Designing an antibody against a phage integrase SAM-like domain

The target is a phage integrase SAM-like domain-containing protein from Anaerosalibacter massiliensis, or possibly one domain of it. The site combines its N-terminal loop and nearby loops with helices bearing acidic and hydrophobic side chains.

Target sequence: MSKVSNINYDDLYFLYENDCKLRNISPITIKGYEFAHKKFKDFAGNNLKCEDITQDLISEYILHLKDNLKPQTVNSYIFKISPVIKYGEEINYKIKKYRDS

Starting antibody Fv: VH: DVQLQESGPSLVKPSQTLSLTCSVTGDSITSNDWSWIRKFPGNRLEYMGYVDKGGDTSYNPSLKSRISITRDTSKNQYYLDLNSVTTEDTATYYCANDDLAYWGQGTLVTVSA VL: DIVLTQSPATLSVTPGNSVSLSCRASQSVHKQLHWYQQKSHESPRLLIKYAIILASGIPSRFRGRGRGTRFRLSINSVETEDFGMYFCQQDLSDPATFGGGTKLEIK

A model of the two together, with the target as the first chain:
Amino acid sequence: MSKVSNINYDDLYFLYENDCKLRNISPITIKGYEFAHKKFKDFAGNNLKCEDITQDLISEYILHLKDNLKPQTVNSYIFKISPVIKYGEEINYKIKKYRDS
Amino acid sequence: DVQLQESGPSLVKPSQTLSLTCSVTGDSITSNDWSWIRKFPGNRLEYMGYVDKGGDTSYNPSLKSRISITRDTSKNQYYLDLNSVTTEDTATYYCANDDLAYWGQGTLVTVSA
Amino acid sequence: DIVLTQSPATLSVTPGNSVSLSCRASQSVHKQLHWYQQKSHESPRLLIKYAIILASGIPSRFRGRGRGTRFRLSINSVETEDFGMYFCQQDLSDPATFGGGTKLEIK
Repeated sequence: MSKVSNINYDDLYFLYENDCKLRNISPITIKGYEFAHKKFKDFAGNNLKCEDITQDLISEYILHLKDNLKPQTVNSYIFKISPVIKYGEEINYKIKKYRDS
Repeated sequence: DVQLQESGPSLVKPSQTLSLTCSVTGDSITSNDWSWIRKFPGNRLEYMGYVDKGGDTSYNPSLKSRISITRDTSKNQYYLDLNSVTTEDTATYYCANDDLAYWGQGTLVTVSA
Repeated sequence: DIVLTQSPATLSVTPGNSVSLSCRASQSVHKQLHWYQQKSHESPRLLIKYAIILASGIPSRFRGRGRGTRFRLSINSVETEDFGMYFCQQDLSDPATFGGGTKLEIK
């Protein structure tokens, strides 16, 4: 069995943001991703590995956000972290999708 | 701040087992994957293998019949055993964390009759 | 095994000038290419992770570029402490492998 590097979520976000800049995604859109990333990192911790992003963790994050935020704001934050995780699947192949729930 | 320190003999005879210890401070051994790397004379680096958070191992196929990586979570240490050494195993041996950001200082092991 | 070929083997430079080091992979490693510096009598030091991310504590004169099979490490305005060996390393495919290194030396 081969080990594939398990990228830190913060590093993965940096790579995703750089890719967005190369594709000329607007600075306003990138700022939105940056804010959503910061909110998720604040919840999950600074050393979150992508293999640790489980459906249970996402469910807890949703509940955490709902304590103080309206449903549309919660949905916006969740939708903005999904592309980062998908980008990691293209890079690392060890990052699991949380789609099986 | 994570620190790693290799320890073990600096001289091993051919056909014997090379055994090294890596002592880890500043992090729990069960929170990370831990690697062994060696550098041969002539500046060639070789990744030897790792033990993961769950205690499972993966080894470089070039070494798989001779290498064993184990750990002792109570001592916060992990170990390298390399069996049946030859003079070609003379190298500086390093322990490191999973993304190779933290390295020990390295220990030279000479295999000589 | 993925073979990483570094060039040149030795690079002589006068401090203050800029340099670029090359690493080529025998097959795509996507972004899973990392750069290390090793000075005499020291352990390797991580410089660049995932081709482009500057590691903690590394001066901004270091810059990584590339993806796939072709990668470069640039050092803008080389300083005397930059002389030593530079290695690329991939960890997309097991076993992880290192390049043969580039020696950066004073001209």

Residues are numbered sequentially along each chain, not by an antibody convention. However plausible, the structures and binding effects described here are computed predictions, not measurements.

At the start, light-chain Y50, I52 and I53 cover target I7, D11, F14, L15 and N18. Salt bridges join light-chain K49 to target D11, light-chain R67 to target D19, and heavy-chain K53 to target E51. Heavy-chain Y50 and light-chain D94 hold target K3. Each variant is made from, and compared with, the best design so far, called the reference.

What is the net effect on binding when the reference is altered to give the heavy-chain Y50->E/S58->Q variant?

Prediction: Essentially no net effect. Heavy-chain Y50 lies against target K3 and hydrogen-bonds to its backbone, whereas glutamate forms a salt bridge with that lysine. Heavy-chain position 58 only grazes target M1 either way. The pose shifts, and light-chain K49 loses its packing against target D11. The gains and losses appear to balance, and the reference stays.

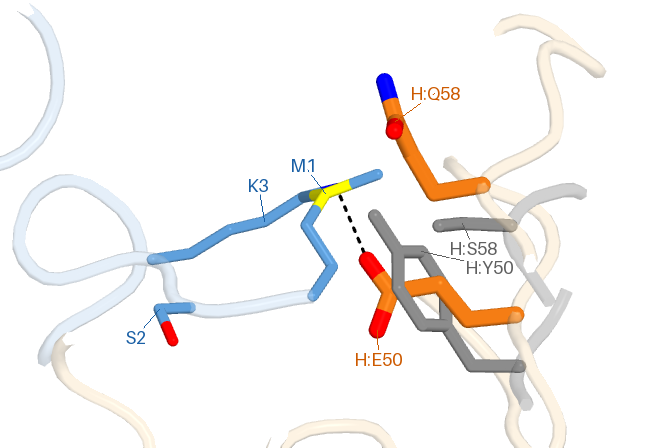
Heavy-chain Y50->E/S58->Q near target M1, S2 and K3, with old side chains gray, new ones orange and target residues blue. Here and below, any dashes link polar atoms that lie close in one sampled model; the text follows the consensus of the predictions, so the two can differ.

Does light-chain K49->E/I53->Q improve binding, or is it a liability?

Prediction: It's a serious liability. In the reference, light-chain K49 pairs with target D11, and light-chain I53 rests against target D11, F14 and L15. The variant cannot be placed reliably, so its contacts are unknown. Setting an acid beside an acid and making a hydrophobic contact polar could both contribute. Neither substitution is kept.

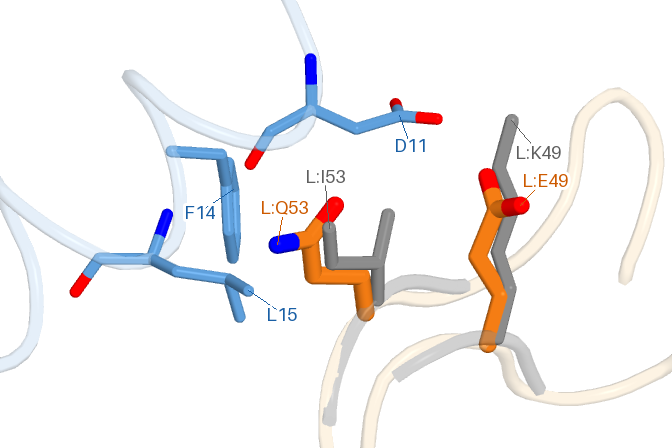
Light-chain K49->E/I53->Q laid onto the reference pose, with target D11, F14 and L15.

Does light-chain K49->F/L92->F sacrifice binding strength?

Prediction: Yes, a great deal of strength is sacrificed. Phenylalanine cannot reproduce the salt bridge from light-chain K49 to target D11, while light-chain L92 has only glancing contact with target V4 and I91 to lose. The missing charge is a reasonable suspect, but no dependable pose emerges to show this. The reference stays.

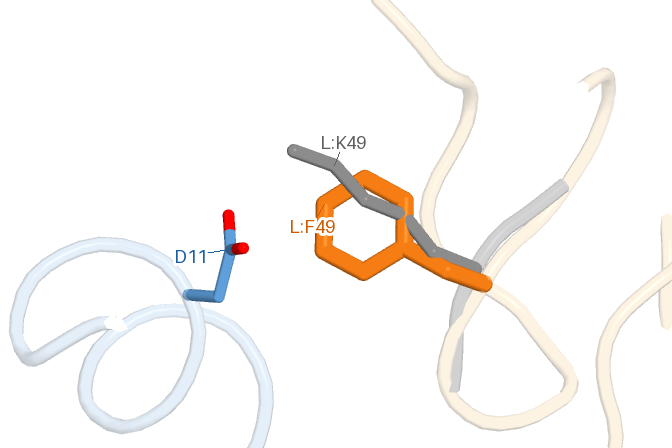
Light-chain K49->F laid onto the reference pose, beside target D11.

How does heavy-chain K53->Y/light-chain K31->A rate as a modification to binding?

Prediction: Harmful, most likely. Heavy-chain K53 gives up its salt bridge with target E51, and the tyrosine finds no lasting partner. Light-chain position 31 goes from brushing target L15 to brushing target Y93. The lost bridge seems the likelier cause, although the substitutions are not tested separately. Both are dropped.

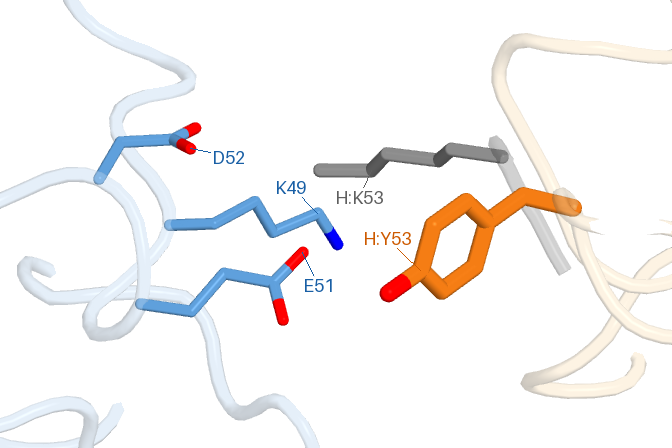
Heavy-chain K53->Y with target K49, E51 and D52.

Is complex formation with the target favoured or disfavoured by light-chain Y50->W?

Prediction: Neither; formation is about the same. The tyrosine hydrogen-bonds to target S5 and sits against I7 and L15, whereas tryptophan packs against S5 and I7 without that bond. Another aromatic ring apparently serves about as well, and the reference keeps its tyrosine.

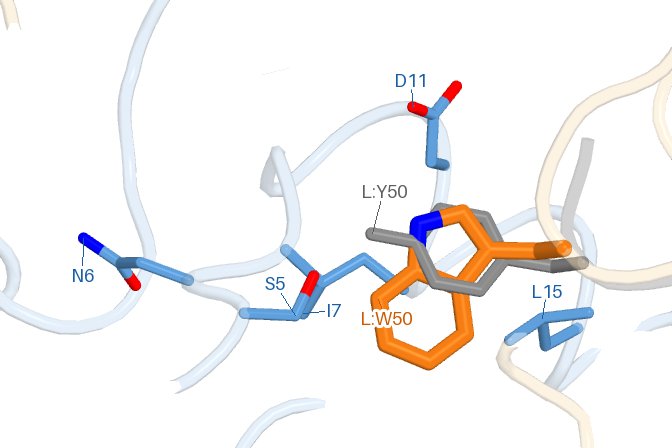
Light-chain Y50->W among target S5, I7, D11 and L15.

What is the net effect on binding of light-chain K31->R/Y50->D?

Prediction: A large net loss. The variant has no trustworthy pose. Arginine preserves the charge at light-chain position 31, which scarcely reaches target L15. Aspartate, however, removes the ring covering target I7 and L15 and brings negative charge to an acidic surface, making it the more plausible cause. The reference stays.

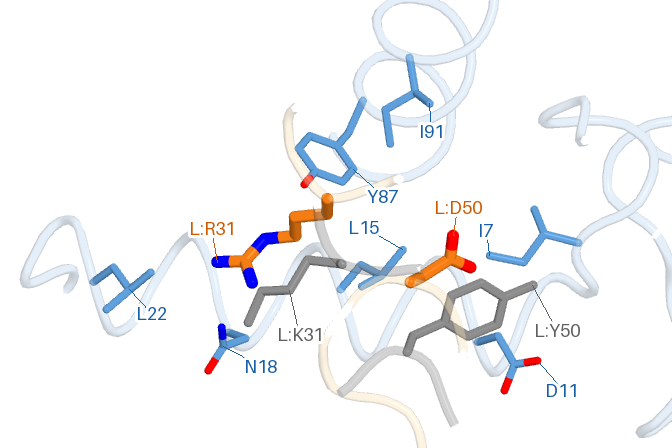
Light-chain K31->R/Y50->D near target I7, D11, L15 and N18.

Does heavy-chain Y50->K/light-chain L92->F improve binding, or is it a liability?

Prediction: Neither; it's roughly neutral. Heavy-chain position 50 loses its hold on target K3 and gains nothing steady. Light-chain position 92, previously just within reach of target V4 and I91, now packs against target I95 and Y98. The new packing may offset the loss, or neither may matter much. The pair is not carried forward.

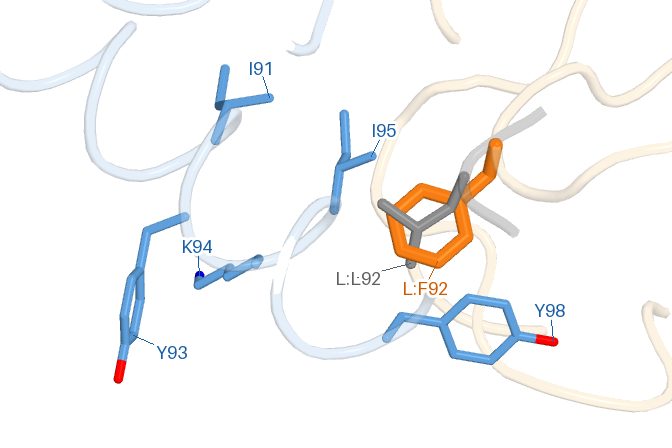
Light-chain L92->F with target I91, I95 and Y98.

Does heavy-chain D33->E/light-chain Q32->M sacrifice binding strength?

Prediction: No, strength is about preserved. Heavy-chain position 33 goes from no stable contact to skimming target M1 and N6. Light-chain position 32 trades faint contact with target V4 and S5 for faint contact with I91. Such marginal contacts probably contribute little, and the reference stays.

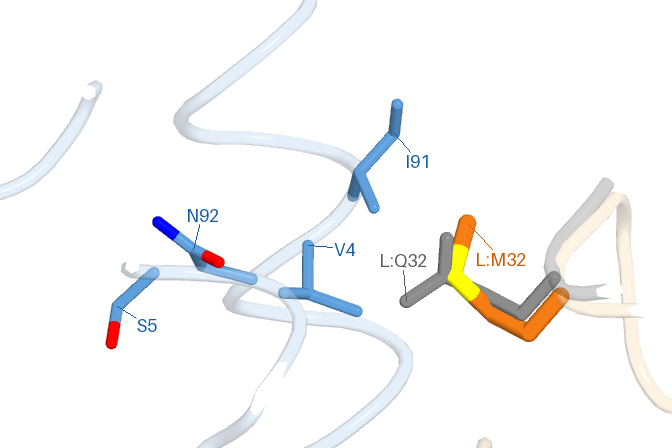
Light-chain Q32->M with target V4, S5, I91 and N92.

How does light-chain K31->Y rate as a modification to binding?

Prediction: Beneficial, most likely. Where lysine only grazes target L15, tyrosine packs against L15 and D19 and hydrogen-bonds to N18 and D19. A ring tipped with a hydroxyl seems well suited to this border between hydrophobic and polar surface. The pose shifts, and light-chain K49 loses its packing against target D11 but retains the salt bridge. This variant becomes the reference.

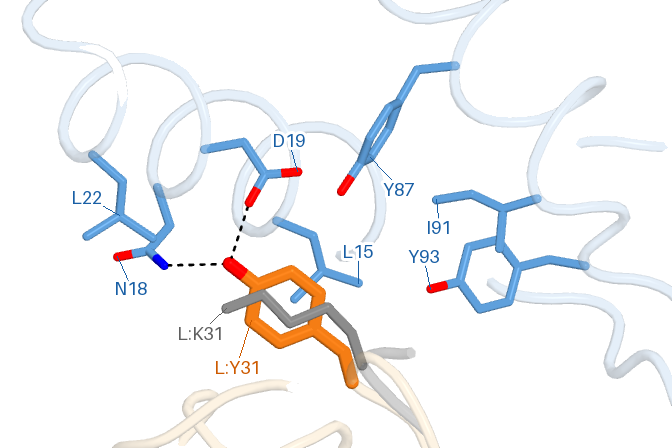
Light-chain K31->Y with target L15, N18, D19 and neighbouring residues.

Is complex formation favoured or disfavoured by light-chain K49->Y/I53->N?

Prediction: Strongly disfavoured. The substitutions remove the lysine paired with target D11 and the isoleucine lying across target D11, F14 and L15. No reliable pose shows what replaces those contacts. Every variant so far lacking light-chain K49 fares badly, suggesting that its charge matters, though each carries a second substitution. The reference stays.

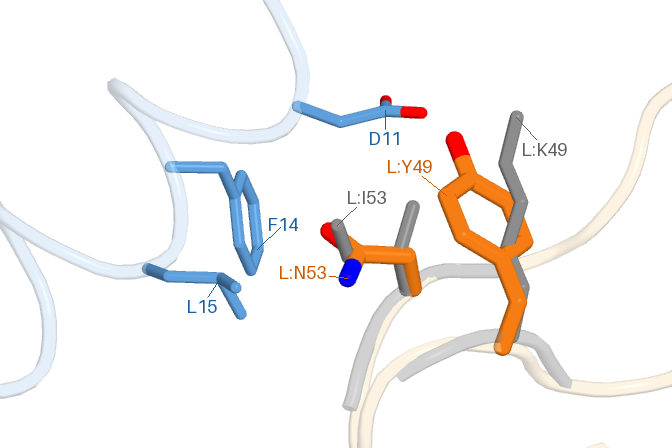
Light-chain K49->Y/I53->N laid onto the reference pose, with target D11, F14 and L15.

What is the net effect on binding when the reference receives light-chain Q32->N/I53->R?

Prediction: A net gain. Light-chain position 32 exchanges a hydrogen bond to target S5 for bonds to the V4 backbone and to Y93, against which it also packs. At light-chain position 53, arginine gives up isoleucine's packing against target D11 and L15, keeps F14, and forms salt bridges with D10 and D11. Its long stem and charged tip plausibly suit an aromatic residue beside acids.

The pose also shifts. Heavy-chain K53 gains a salt bridge with target D52, heavy-chain D98 gains one with target K49, and light-chain K49 packs against target D11 again. Light-chain Y31 and R67 let go of target D19. The gain belongs to the pair of substitutions, and both enter the reference.

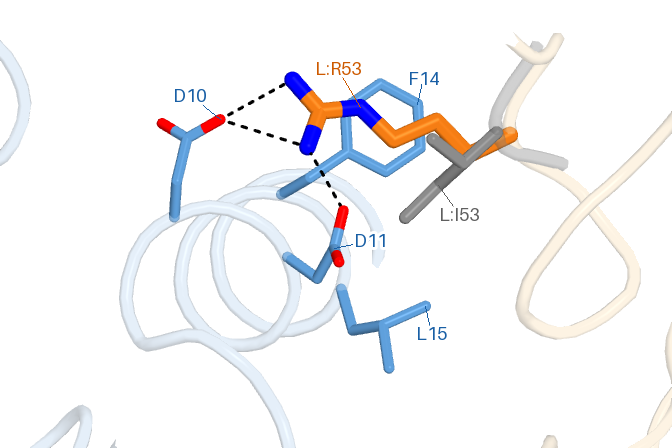
Light-chain I53->R with target D10, D11, F14 and L15.

Does light-chain R53->A improve binding, or is it a liability?

Prediction: It's a major liability. Alanine still meets target F14, but the salt bridges with D10 and D11 disappear, and light-chain D91 stops packing against target V4. Light-chain Y31 and R67 regain target D19, evidently without making up the difference. This single substitution shows the arginine's predicted importance, probably through its charge and reach, and the reference retains it.

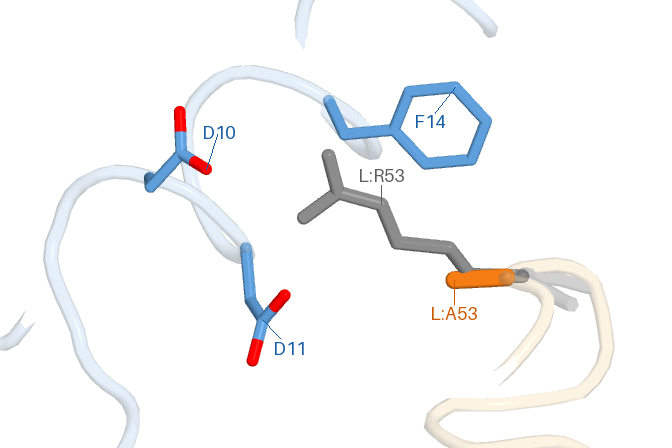
Light-chain R53->A with target D10, D11 and F14.

Does light-chain Y31->S/R53->I sacrifice binding strength?

Prediction: Yes, strength is sacrificed. Serine hardly reaches target L15, which the tyrosine covers. Isoleucine restores packing across target D11, F14 and L15 but forfeits the bridges to D10 and D11. Light-chain R67 recovers its bridge to target D19, while light-chain D91 loses its packing against target V4. Either substitution may contribute, and neither is kept.

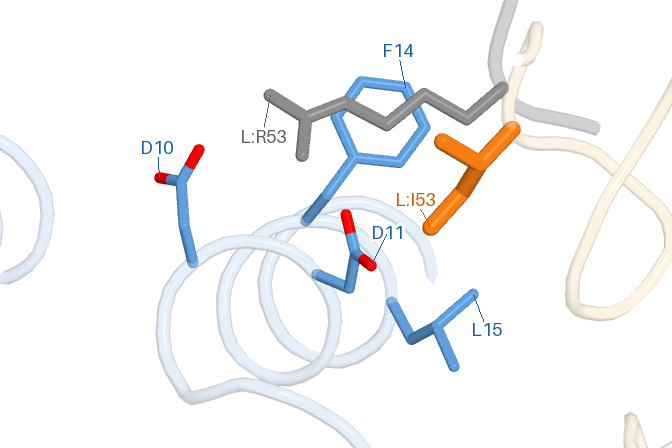
Light-chain R53->I with target D10, D11, F14 and L15.

How does light-chain L92->Q/D94->Q rate as a modification to binding?

Prediction: Neutral, most likely. Light-chain position 92 remains at the fringe, near target V4 and N92. Light-chain position 94 exchanges packing against target S2 for slight contact with M1 and K3, and light-chain D91 no longer rests on target V4. This edge of the interface seems tolerant. The reference stays.

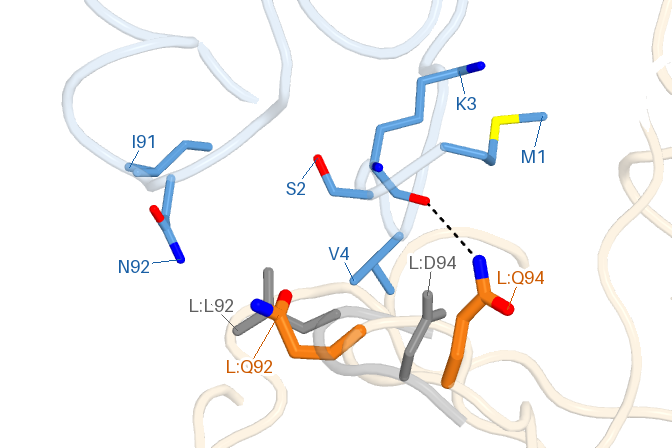
Light-chain L92->Q/D94->Q with target M1, S2, K3, V4 and N92.

Is complex formation favoured or disfavoured by light-chain Y50->E?

Prediction: Strongly disfavoured. In the reference, this tyrosine nestles among target I7, D11, L15 and Y93. With glutamate, the complex cannot be modelled with confidence. The likely reasons are lost aromatic packing and repulsion from target D11, consistent with the earlier tryptophan and aspartate variants. The tyrosine is retained.

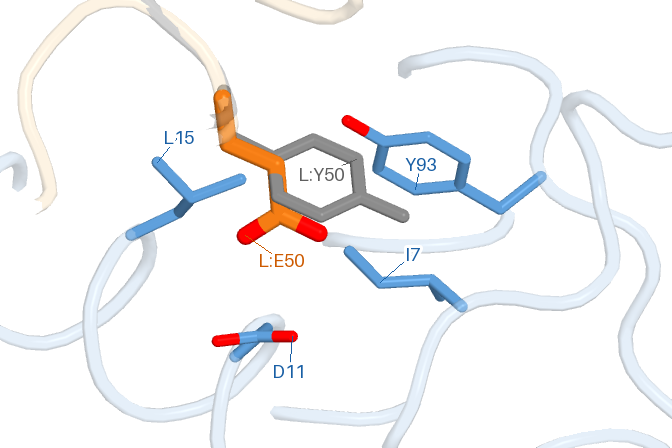
Light-chain Y50->E laid onto the reference pose, with target I7, D11, L15 and Y93.

What is the net effect on binding of light-chain H30->N/D91->S?

Prediction: A net gain. Asparagine at light-chain position 30 settles against target I91, which histidine only brushes. Serine at light-chain position 91 merely skims target V4 and S5, whereas aspartate packs against V4. A closer fit at target I91 or the removal of an interface charge could help, but the contacts do not settle the matter. Both substitutions are carried forward.

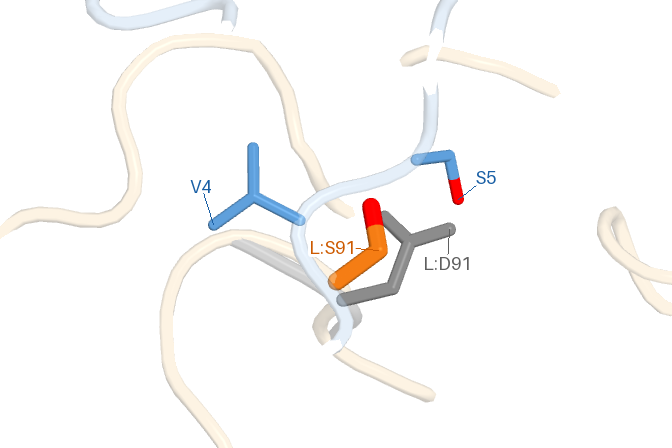
Light-chain D91->S with target V4 and S5.

This last variant is the best design overall. It carries light-chain H30->N/K31->Y/Q32->N/I53->R/D91->S with the heavy chain unchanged, has a confidently modelled interface, and is predicted to bind far better than the start.

Final sequence: VH: DVQLQESGPSLVKPSQTLSLTCSVTGDSITSNDWSWIRKFPGNRLEYMGYVDKGGDTSYNPSLKSRISITRDTSKNQYYLDLNSVTTEDTATYYCANDDLAYWGQGTLVTVSA VL: DIVLTQSPATLSVTPGNSVSLSCRASQSVNYNLHWYQQKSHESPRLLIKYAIRLASGIPSRFRGRGRGTRFRLSINSVETEDFGMYFCQQSLSDPATFGGGTKLEIK

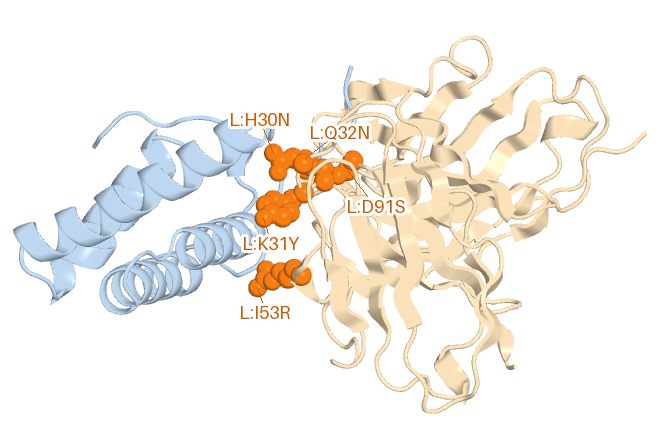
The whole final complex, with the target pale blue, the binder pale orange and side chains that differ from the start as orange spheres.

The predictions favour a binder that brings positive charge to target D10 and D11 while covering the adjacent hydrophobic surface. Light-chain R53 and K49 supply the charge. The cover comes from an aromatic ring at light-chain position 50, tyrosine at light-chain position 31 over target L15, and light-chain I52, never varied, against target F14 and L15. Compact polar side chains are favoured at light-chain positions 30, 32 and 91, though each is supported only as part of a pair. Heavy-chain K53 and D98 add complementary charges opposite target E51, D52 and K49.

The predictions argue against an acid at light-chain position 50 or trimming light-chain R53 to alanine and, less directly, against replacing light-chain K49 or heavy-chain K53. They leave more freedom at heavy-chain positions 33, 50 and 58 and light-chain positions 92 and 94, around the target's N-terminal loop.